Scientist: One arginine stands out on this target, the UPF0235 protein A2Z25_00220 from Planctomycetota. It lies on a helix, beside a loop from the start of the chain. These are the sequences we begin with.

Target: MTNLSIREDDDGVVFRAKIVPGSSGSTRICGLLDGMLKVKVSAPPERGKANQCLVKFLANELGVKKNAVSILSGKTSPVKQVQVLGMSARTLLRKLDLTEQDADE
Starting antibody, VH and VL: VH: DVQLQESGPGLVKPSQSLSLTCTVTGYSNVSEAEVNWIRQFPGNKLEWMGYILIGDITAYNPSLKSRISITRDTSKNQFFLQLNSVTTEDTATYYCAIGGLKTAYWGQGTLVTVSA VL: DIVLTQSPTIMSVSPGEKVTLTCSASSSVDSKLFYWYQQKPGSSPKVWIYSASKLASGVPARFSGSGSGTSYSLTISSMEAEDAASYFCLQEKGETTTFGGGTKLELK

The two are predicted to dock like this:
């Protein structure tokens, strides 16, 4: 059973993401793991670089402004709580599903 | 072999409530599923009524929001539609659909007539 | 609050002719969340094209979809008898879904 842990409120949606080490290549969504969105991040391990890359990547994939995406917790952890303002849970799930299918091609 | 079956009364009097059950078989992990209710009027127009998602997250068509409720019992693979204060304009074929719109499976639909 | 407009309401086409069905949106919609559904009499609607241009499983290659923003189309390169049906466009924005009014495609 794979289940993305999502919370929806008046401001938007909150979910958990897990940063996985990337081989060479681009940042991409790798699927779901234990209620978390797995994201391969191609960024230096330096402080804040992976977080900046994650936020930029998610904003682009979800079609929102970068400032609509923020990391609420877990900034120094591979597991992060991510907020996307102005987005419904259904729209999030749709966009993640479409991104996953494109990557498998 | 995913199948959906809508069930409930085919005739409802004005001002009463319309209640329908969608029973799902053959779908993996119903608790994670999106279920939409859609109705089709005489004359073939389609109207999206609302959905229920994981965590019982719901959304409704604004035109129906004051009188619609969508709920579920995933232990029984059942999804429910309630529409209150019906009028003859609510006469339609009611469908449930499970999955995303790209891969949705639809029931056969059930006609509900609202008549005095 | 998106309105999808399909015209004409009925279109009659001879076998072998190219068919183009159109759908106009009152404001810009996300093409990745734009769909076409086919419905035959007595049956429930079926997804036919998703993400504006991708064919659902089992849809013949003579079908194609295109468009972006406020203007979308479904094309049949050569009309066949089995293609006679009603076609509905549909879009998702935020937490709502909107259908077009449909075009009934008839074989002449």
């Amino acid at each position: 059973m794979t289940n993305l842990s999502i919370r929806e409120d008046d401001d938007g949606v909150v979910f958990r993401a897990k940063i996985v080490p990337g081989s060479s290549g681009s940042t991409r969504i790798c699927g779901l793991l234990d209620g978390m969105l797995k994201v391969k991040v191609s960024a230096p391990p330096e402080r804040g670089k992976a977080n900046q890359c994650l936020v930029k990547f998610l904003a682009n994939e979800l079609g929102v402004k970068k400032n609509a995406v923020s990391i609420l917790s877990g900034k120094t952890s591979p597991v992060k709580q991510v907020q996307v303002l102005g987005m419904s849970a259904r729209t999030l799930l749709r966009k993640l599903d479409l991104t996953e299918q494109d990557a498998d091609e | 072999d995913v199948q959906l079956q809508e069930s409930g009364p085919g005739l409802v009097k004005p001002s009463q409530s319309l209640s329908l059950t969608c029973t799902v078989t053959g779908y993996s992990n119903v608790s994670e599923a999106e279920v939409n209710w859609i109705r089709q009027f005489p004359g073939n127009k389609l109207e999206w009524m609302g959905y229920i998602l994981i965590g019982d997250i719901t959304a409704y068509n604004p035109s129906l929001k004051s009188r619609i409720s969508i709920t579920r019992d995933t232990s029984k693979n059942q999804f429910f539609l309630q529409l209150n204060s019906v009028t003859t304009e609510d006469t339609a074929t009611y469908y449930c659909a499970i999955g995303g719109l790209k891969t949705a499976y639809w029931g056969q639909g059930t006609l509900v007539t609202v008549s005095a | 609050d998106i309105v999808l407009t399909q015209s004409p309401t009925i279109m009659s086409v001879s076998p072998g002719e190219k068919v183009t069905l159109t759908c106009s949106a009152s404001s810009s919609v996300d093409s990745k969340l734009f769909y076409w559904y086919q419905q035959k009499p007595g049956s429930s609607p079926k997804v036919w094209i998703y993400s504006a241009s991708k064919l659902a499983s089992g849809v013949p290659a003579r079908f194609s979809g295109s468009g972006s923003g406020t203007s979308y189309s479904l094309t049949i390169s050569s009309m066949e008898a089995e293609d006679a049906a009603s076609y509905f466009c549909l879009q998702e924005k935020g937490e709502t879904t909107t259908f077009g009014g449909g075009t009934k495609l008839e074989l002449k």

Scientist: So that arginine is target R90. What does the antibody put around it?

Colleague: Much of its centre. H:E34, H:Y51, H:L53 and L:E92 lie against R90, L:T97 hydrogen-bonds to it, and the backbone of L:T96 does too. H:E34 and L:E92 also form salt bridges with target R94. At the edges, H:E32 and H:I54 meet target N3, H:I57 rests on target E8, and L:D30 pairs with target K95. Residue numbers simply count along each chain. Everything we discuss, structures and outcomes alike, is a structural model's prediction: plausible, but not verified by measurement.

Scientist: Characterise the binding outcome of H:L53I with H:A104S, in CDR-H2 and CDR-H3.

Colleague: Predicted binding is about unchanged, so the parent sequence stays. Isoleucine still rests on target A89 and R90, as leucine does, and residue 104 lies clear of the target either way. H:E34 gains a modelled salt bridge with R90, without visible benefit. The likely reason is that both side chains at 53 are greasy and similar in size.

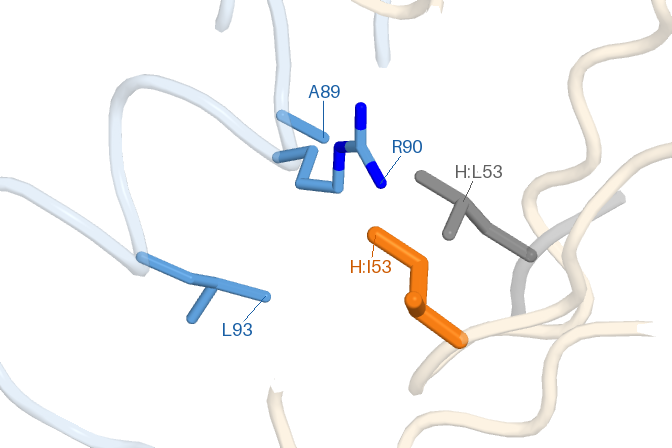
H:L53I beside target A89, R90 and L93, with the old side chain gray, the new one orange and the target's residues blue. Throughout, dashed lines are the polar contacts of just the one model drawn; the text counts only contacts that most of the models share.

Scientist: Following H:L53W and H:K102Y, how does the binder compare with the parent sequence?

Colleague: It is predicted to bind far worse, and the parent sequence stays. In the parent, H:L53 covers A89 and R90, while H:K102 hydrogen-bonds to target Q101. In the variant, the model finds no placement it trusts, so there are no new contacts to interpret. Tryptophan may be too bulky for position 53, but the mutations come as a pair and the blame can't be divided.

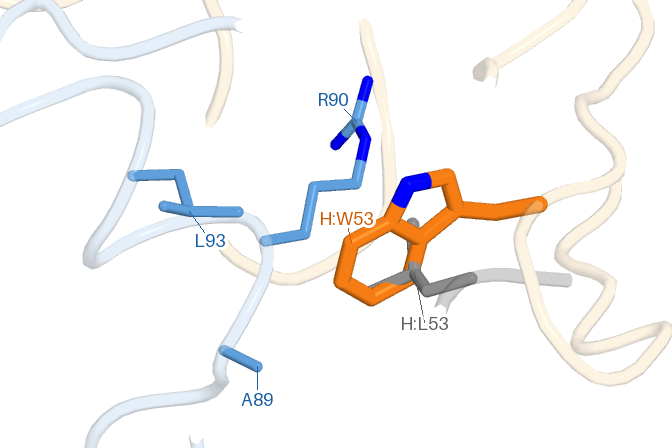
H:L53W, with target A89, R90 and L93.

Scientist: Briefly: H:G55E in CDR-H2 plus H:G99T in CDR-H3, and binding?

Colleague: Improves it, by prediction, and this variant becomes the parent sequence. Neither glycine has a lasting contact. H:E55 now lies lightly against target L4, S5 and I6, H:T99 grazes R94, and H:E34 adds a salt bridge with R90. The new side chains offer more surface and polarity, which may help, though such light contacts explain little and don't show which mutation matters.

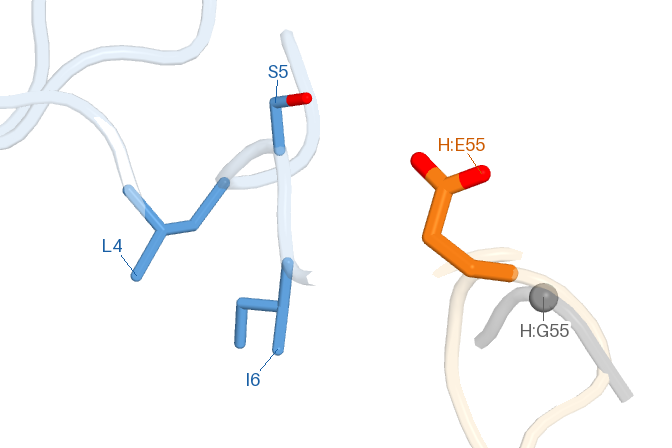
H:G55E near target L4, S5 and I6.

Scientist: Tighter or looser binding after H:G100W and H:L101P, neighbours in CDR-H3?

Colleague: Looser, the model expects, so the parent sequence is kept. H:L101 leans on target D97 before the change. Afterwards H:W100 takes over D97, and H:P101 sits on R94 and L98. Elsewhere H:I57 leaves A89, and the backbone of L:E95 loses its hydrogen bond to R90. A bulky ring next to a rigid proline probably disturbs the loop, but the pair can't be separated.

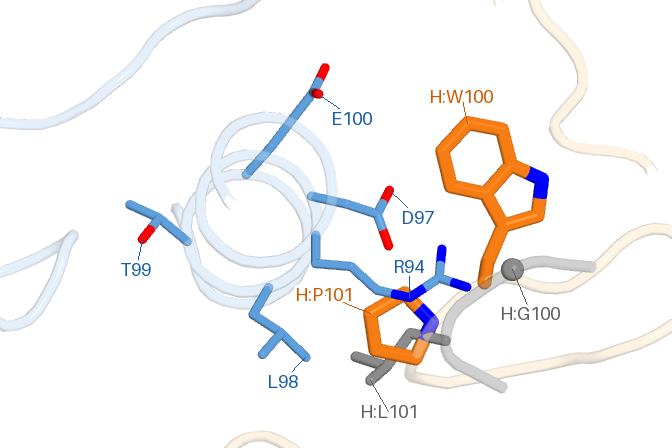
H:G100W and H:L101P, with target R94, D97, L98, T99 and E100.

Scientist: Suppose H:I54V were present. Would this binder become a poorer binder of the target?

Colleague: No, it is predicted to be about as good as before, and the parent sequence stands. H:I54 rests on target I6, whereas valine rests on N3, and H:I57 loses its contact with A89. Valine is only slightly smaller and just as greasy, which probably explains the small effect.

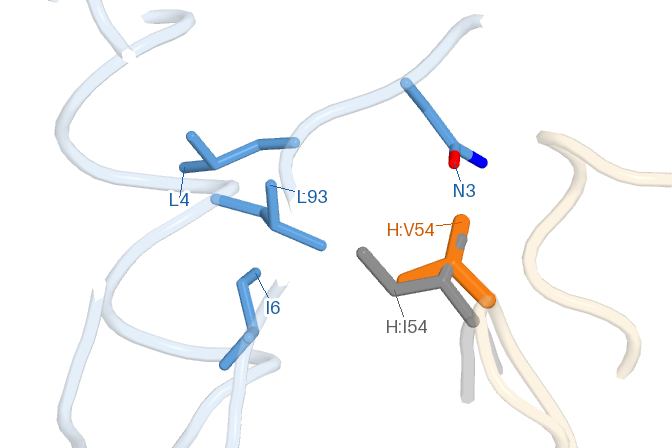
H:I54V among target N3, L4, I6 and L93.

Scientist: Does the L:Y35D variant, changed in CDR-L1, hold on to the target more tightly?

Colleague: Seemingly not; its predicted grip loosens drastically, and the parent sequence remains. L:Y35 only grazes R94, yet with aspartate the model has no reliable placement for the antibody. This is a single mutation, so the loss belongs to it. Swapping a large aromatic ring for a small charged group may upset the surroundings; the light contact with R94 doesn't explain so large a drop.

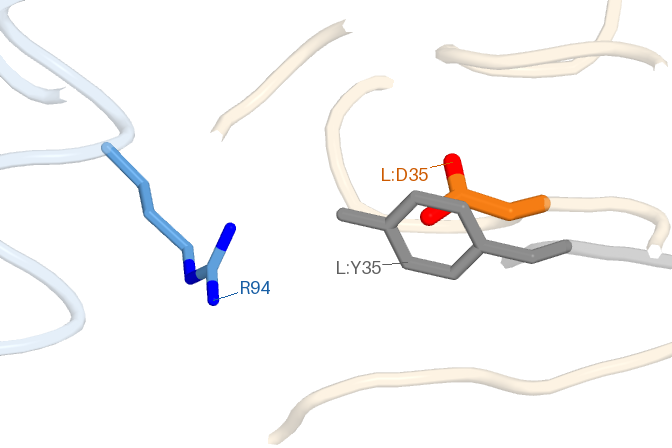
L:Y35D facing target R94.

Scientist: Characterise the binding outcome of H:Y51L together with H:L101W.

Colleague: Impaired binding is predicted, and the parent sequence is retained. Leucine at 51 still lies on R90, as tyrosine does. H:L101 sits on D97, while H:W101 moves to L98 and Q101, and the backbone of L:E95 again loses its hydrogen bond to R90. Tryptophan's size may force that shift, but the loss of tyrosine could count as well.

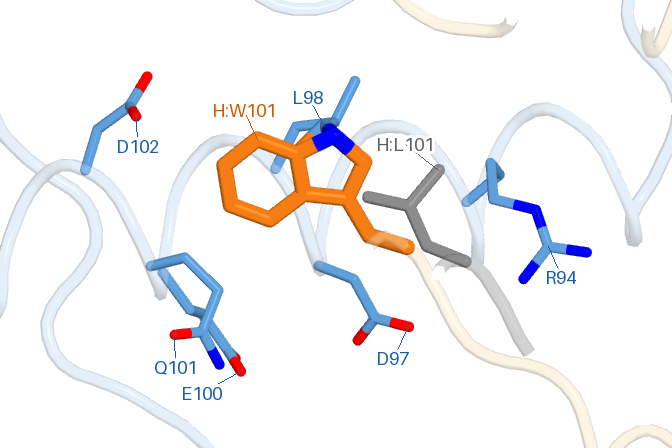
H:L101W, with target R94, D97, L98, E100, Q101 and D102.

Scientist: Following H:E55D and L:T97V, the latter in CDR-L3, how does the binder compare with the parent sequence?

Colleague: It is expected to bind worse, so the parent sequence stays. H:D55 keeps a light touch on S5 and I6 but no longer reaches L4. L:T97 hydrogen-bonds to R90, whereas L:V97 merely grazes it. Valine's side chain can't form hydrogen bonds, so that loss is a reasonable suspect, though the shorter acid at 55 isn't ruled out.

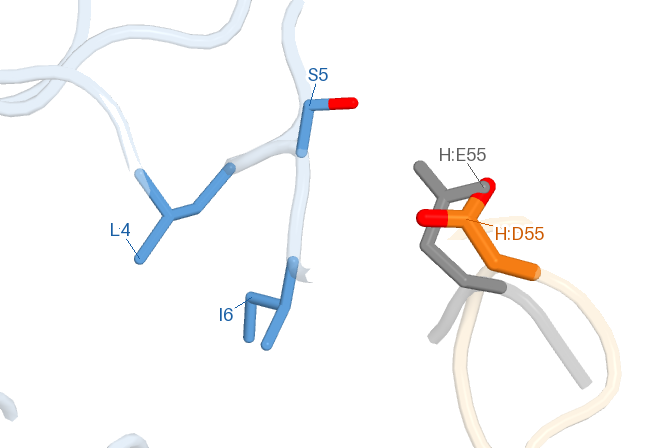
H:E55D by target L4, S5 and I6.

Scientist: Briefly: H:L53F alone, and binding?

Colleague: Impairs it badly, according to the model, and the parent sequence is unchanged. Phenylalanine touches A89 and R90 like leucine, and L93 too. H:E32 even gains a hydrogen bond to N3. But the whole antibody shifts on the target, and H:I57 loses A89. The larger aromatic ring probably doesn't fit without that shift.

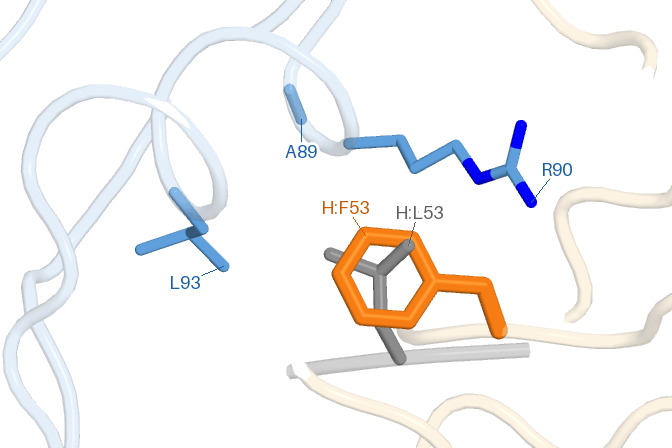
H:L53F against target A89, R90 and L93.

Scientist: Tighter or looser binding after L:K32L in CDR-L1 and L:E95S in CDR-L3?

Colleague: Tighter, by prediction, and this variant is the new parent sequence. L:K32 has no lasting contact in the old parent, while L:L32 rests on L98. L:E95 sits close to target E8, with its backbone hydrogen-bonded to R90; L:S95 lightly meets E8, S88 and R90. The backbone of L:G94 gains a hydrogen bond to R90, though H:E34 and L:E92 lose their salt bridges there. Removing a negative charge beside E8 plausibly helps, but the leucine may contribute.

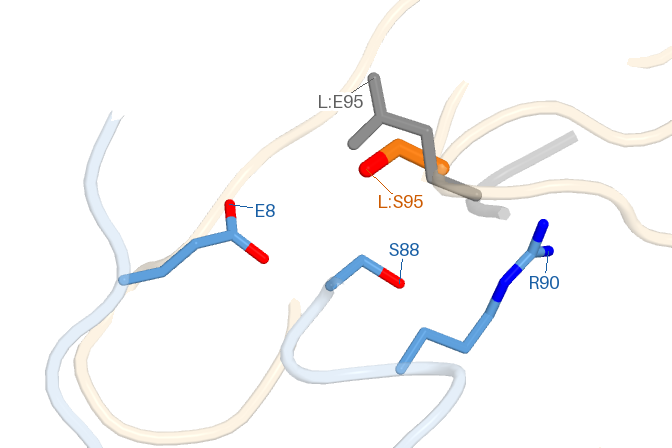
L:E95S next to target E8, S88 and R90.

Scientist: Suppose H:E55G and H:T99G were present, restoring both original glycines. Would this binder become a poorer binder?

Colleague: No, about as good as before, the model suggests, and the parent sequence stays. The light contacts of H:E55 with S5 and I6, and of H:T99 with R94, vanish. H:E34 moves off R90, H:L101 off L98 and H:K102 off Q101, while L:E92 gains a salt bridge with R90 and lies against R94. Those gains may offset the losses. The earlier benefit of glutamate and threonine thus seems to depend on the rest of the sequence.

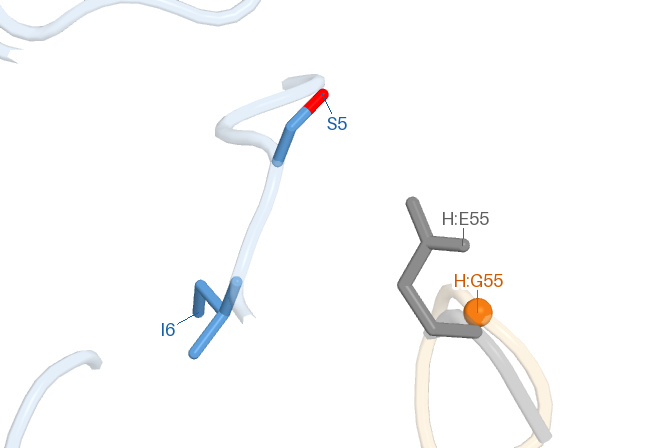
H:E55G near target S5 and I6.

Scientist: Does the variant with H:G100F and H:L101W hold on to the target more tightly?

Colleague: Seemingly not; its predicted grip loosens, and the parent sequence is kept. H:F100 grazes R94 just as glycine does, and H:W101 covers L98 and adds Q101. There are even new salt bridges from H:E34 and L:E92 to R90, and a hydrogen bond from H:T99 to R94. The contacts don't explain the loss; crowding by adjacent large rings is one possibility.

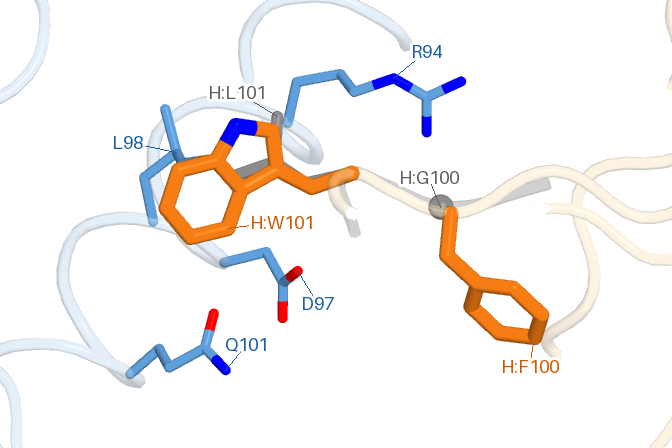
H:G100F and H:L101W, with target R94, D97, L98 and Q101.

Scientist: Characterise the binding outcome of H:E32G in CDR-H1.

Colleague: Improved binding is predicted, and this variant becomes the parent sequence. H:E32 lies against N3, while glycine hardly meets it. In exchange, H:N29 hydrogen-bonds to N3 and H:T99 to R94. Losing the bulky side chain may give H:N29 room to reach N3. As a single mutation, it earns the credit itself.

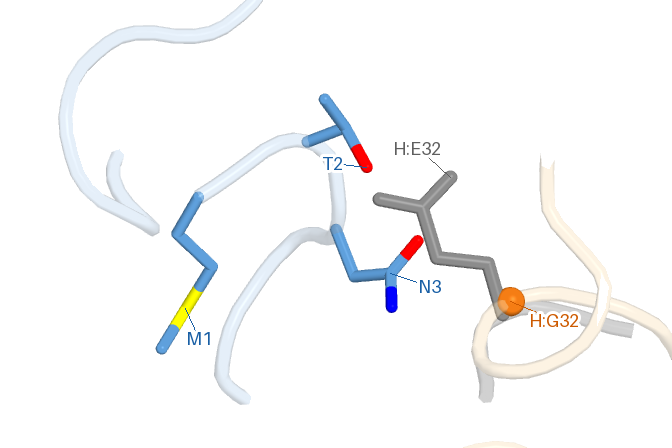
H:E32G by target M1, T2 and N3.

Scientist: Following H:I54V in this new background, how does the binder compare with the parent sequence?

Colleague: It is predicted to bind comparably, so the parent sequence stays. Isoleucine reaches N3, I6 and L93; valine keeps only N3. Position 54 again seems to accept either of these similar greasy side chains.

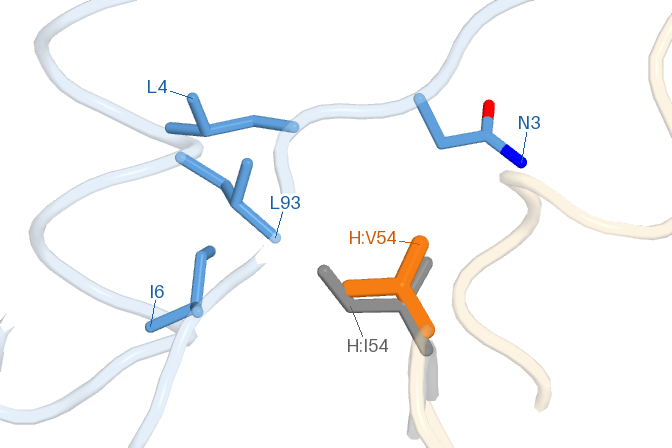
H:I54V with target N3, L4, I6 and L93.

Scientist: Briefly: H:I54V combined with L:L32K, and binding?

Colleague: No real effect is predicted, and the parent sequence holds. Valine again keeps N3 but gives up I6 and L93. L:L32 lightly meets L98, while lysine lightly meets target K95. Those like charges should not attract, yet no clear cost appears, which weakens the case that leucine at 32 drove the earlier gain.

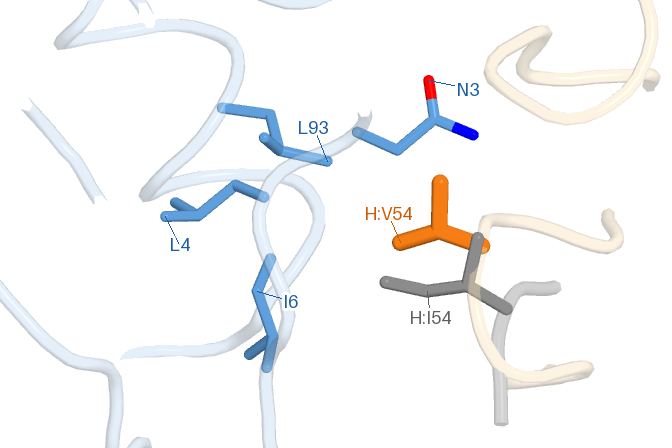
H:I54V, paired with L:L32K, near target N3, L4, I6 and L93.

Scientist: Which sequence is best overall, then?

Colleague: The one carrying H:E32G, H:G55E, H:G99T, L:K32L and L:E95S, predicted to bind far better than the starting antibody.

Final antibody, VH and VL: VH: DVQLQESGPGLVKPSQSLSLTCTVTGYSNVSGAEVNWIRQFPGNKLEWMGYILIEDITAYNPSLKSRISITRDTSKNQFFLQLNSVTTEDTATYYCAITGLKTAYWGQGTLVTVSA VL: DIVLTQSPTIMSVSPGEKVTLTCSASSSVDSLLFYWYQQKPGSSPKVWIYSASKLASGVPARFSGSGSGTSYSLTISSMEAEDAASYFCLQEKGSTTTFGGGTKLELK

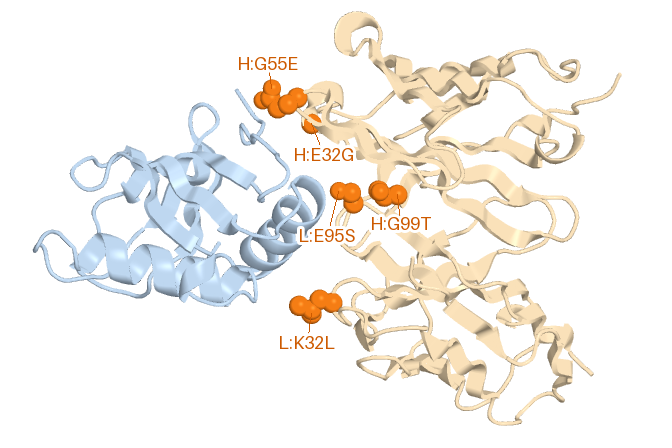
The whole final complex, target pale blue and binder pale orange, with the side chains that differ from the start as orange spheres.

Scientist: What does this target want from a binder?

Colleague: The predictions favor acids facing the arginines: H:E34 pairs with R90 and R94, and L:E92 with R94. Neither was varied, so that rests on contacts alone. L:T97 is worth keeping for its hydrogen bond to R90, though its replacement was tested only in a pair. H:53 wants a mid-sized greasy side chain, leucine or isoleucine; phenylalanine is strongly disfavored, and tryptophan probably is. H:54 accepts isoleucine or valine.

Scientist: And around those?

Colleague: Keep L:Y35 rather than aspartate. Near N3, glycine at H:32 is favored over glutamate. Near E8, serine at L:95 looks safer than another acid, though that gain came with L:K32L. H:G100 and H:L101 are best left alone, since every tested pair that put tryptophan, phenylalanine or proline there is predicted to weaken binding. H:E55 and H:T99 are useful but perhaps dispensable.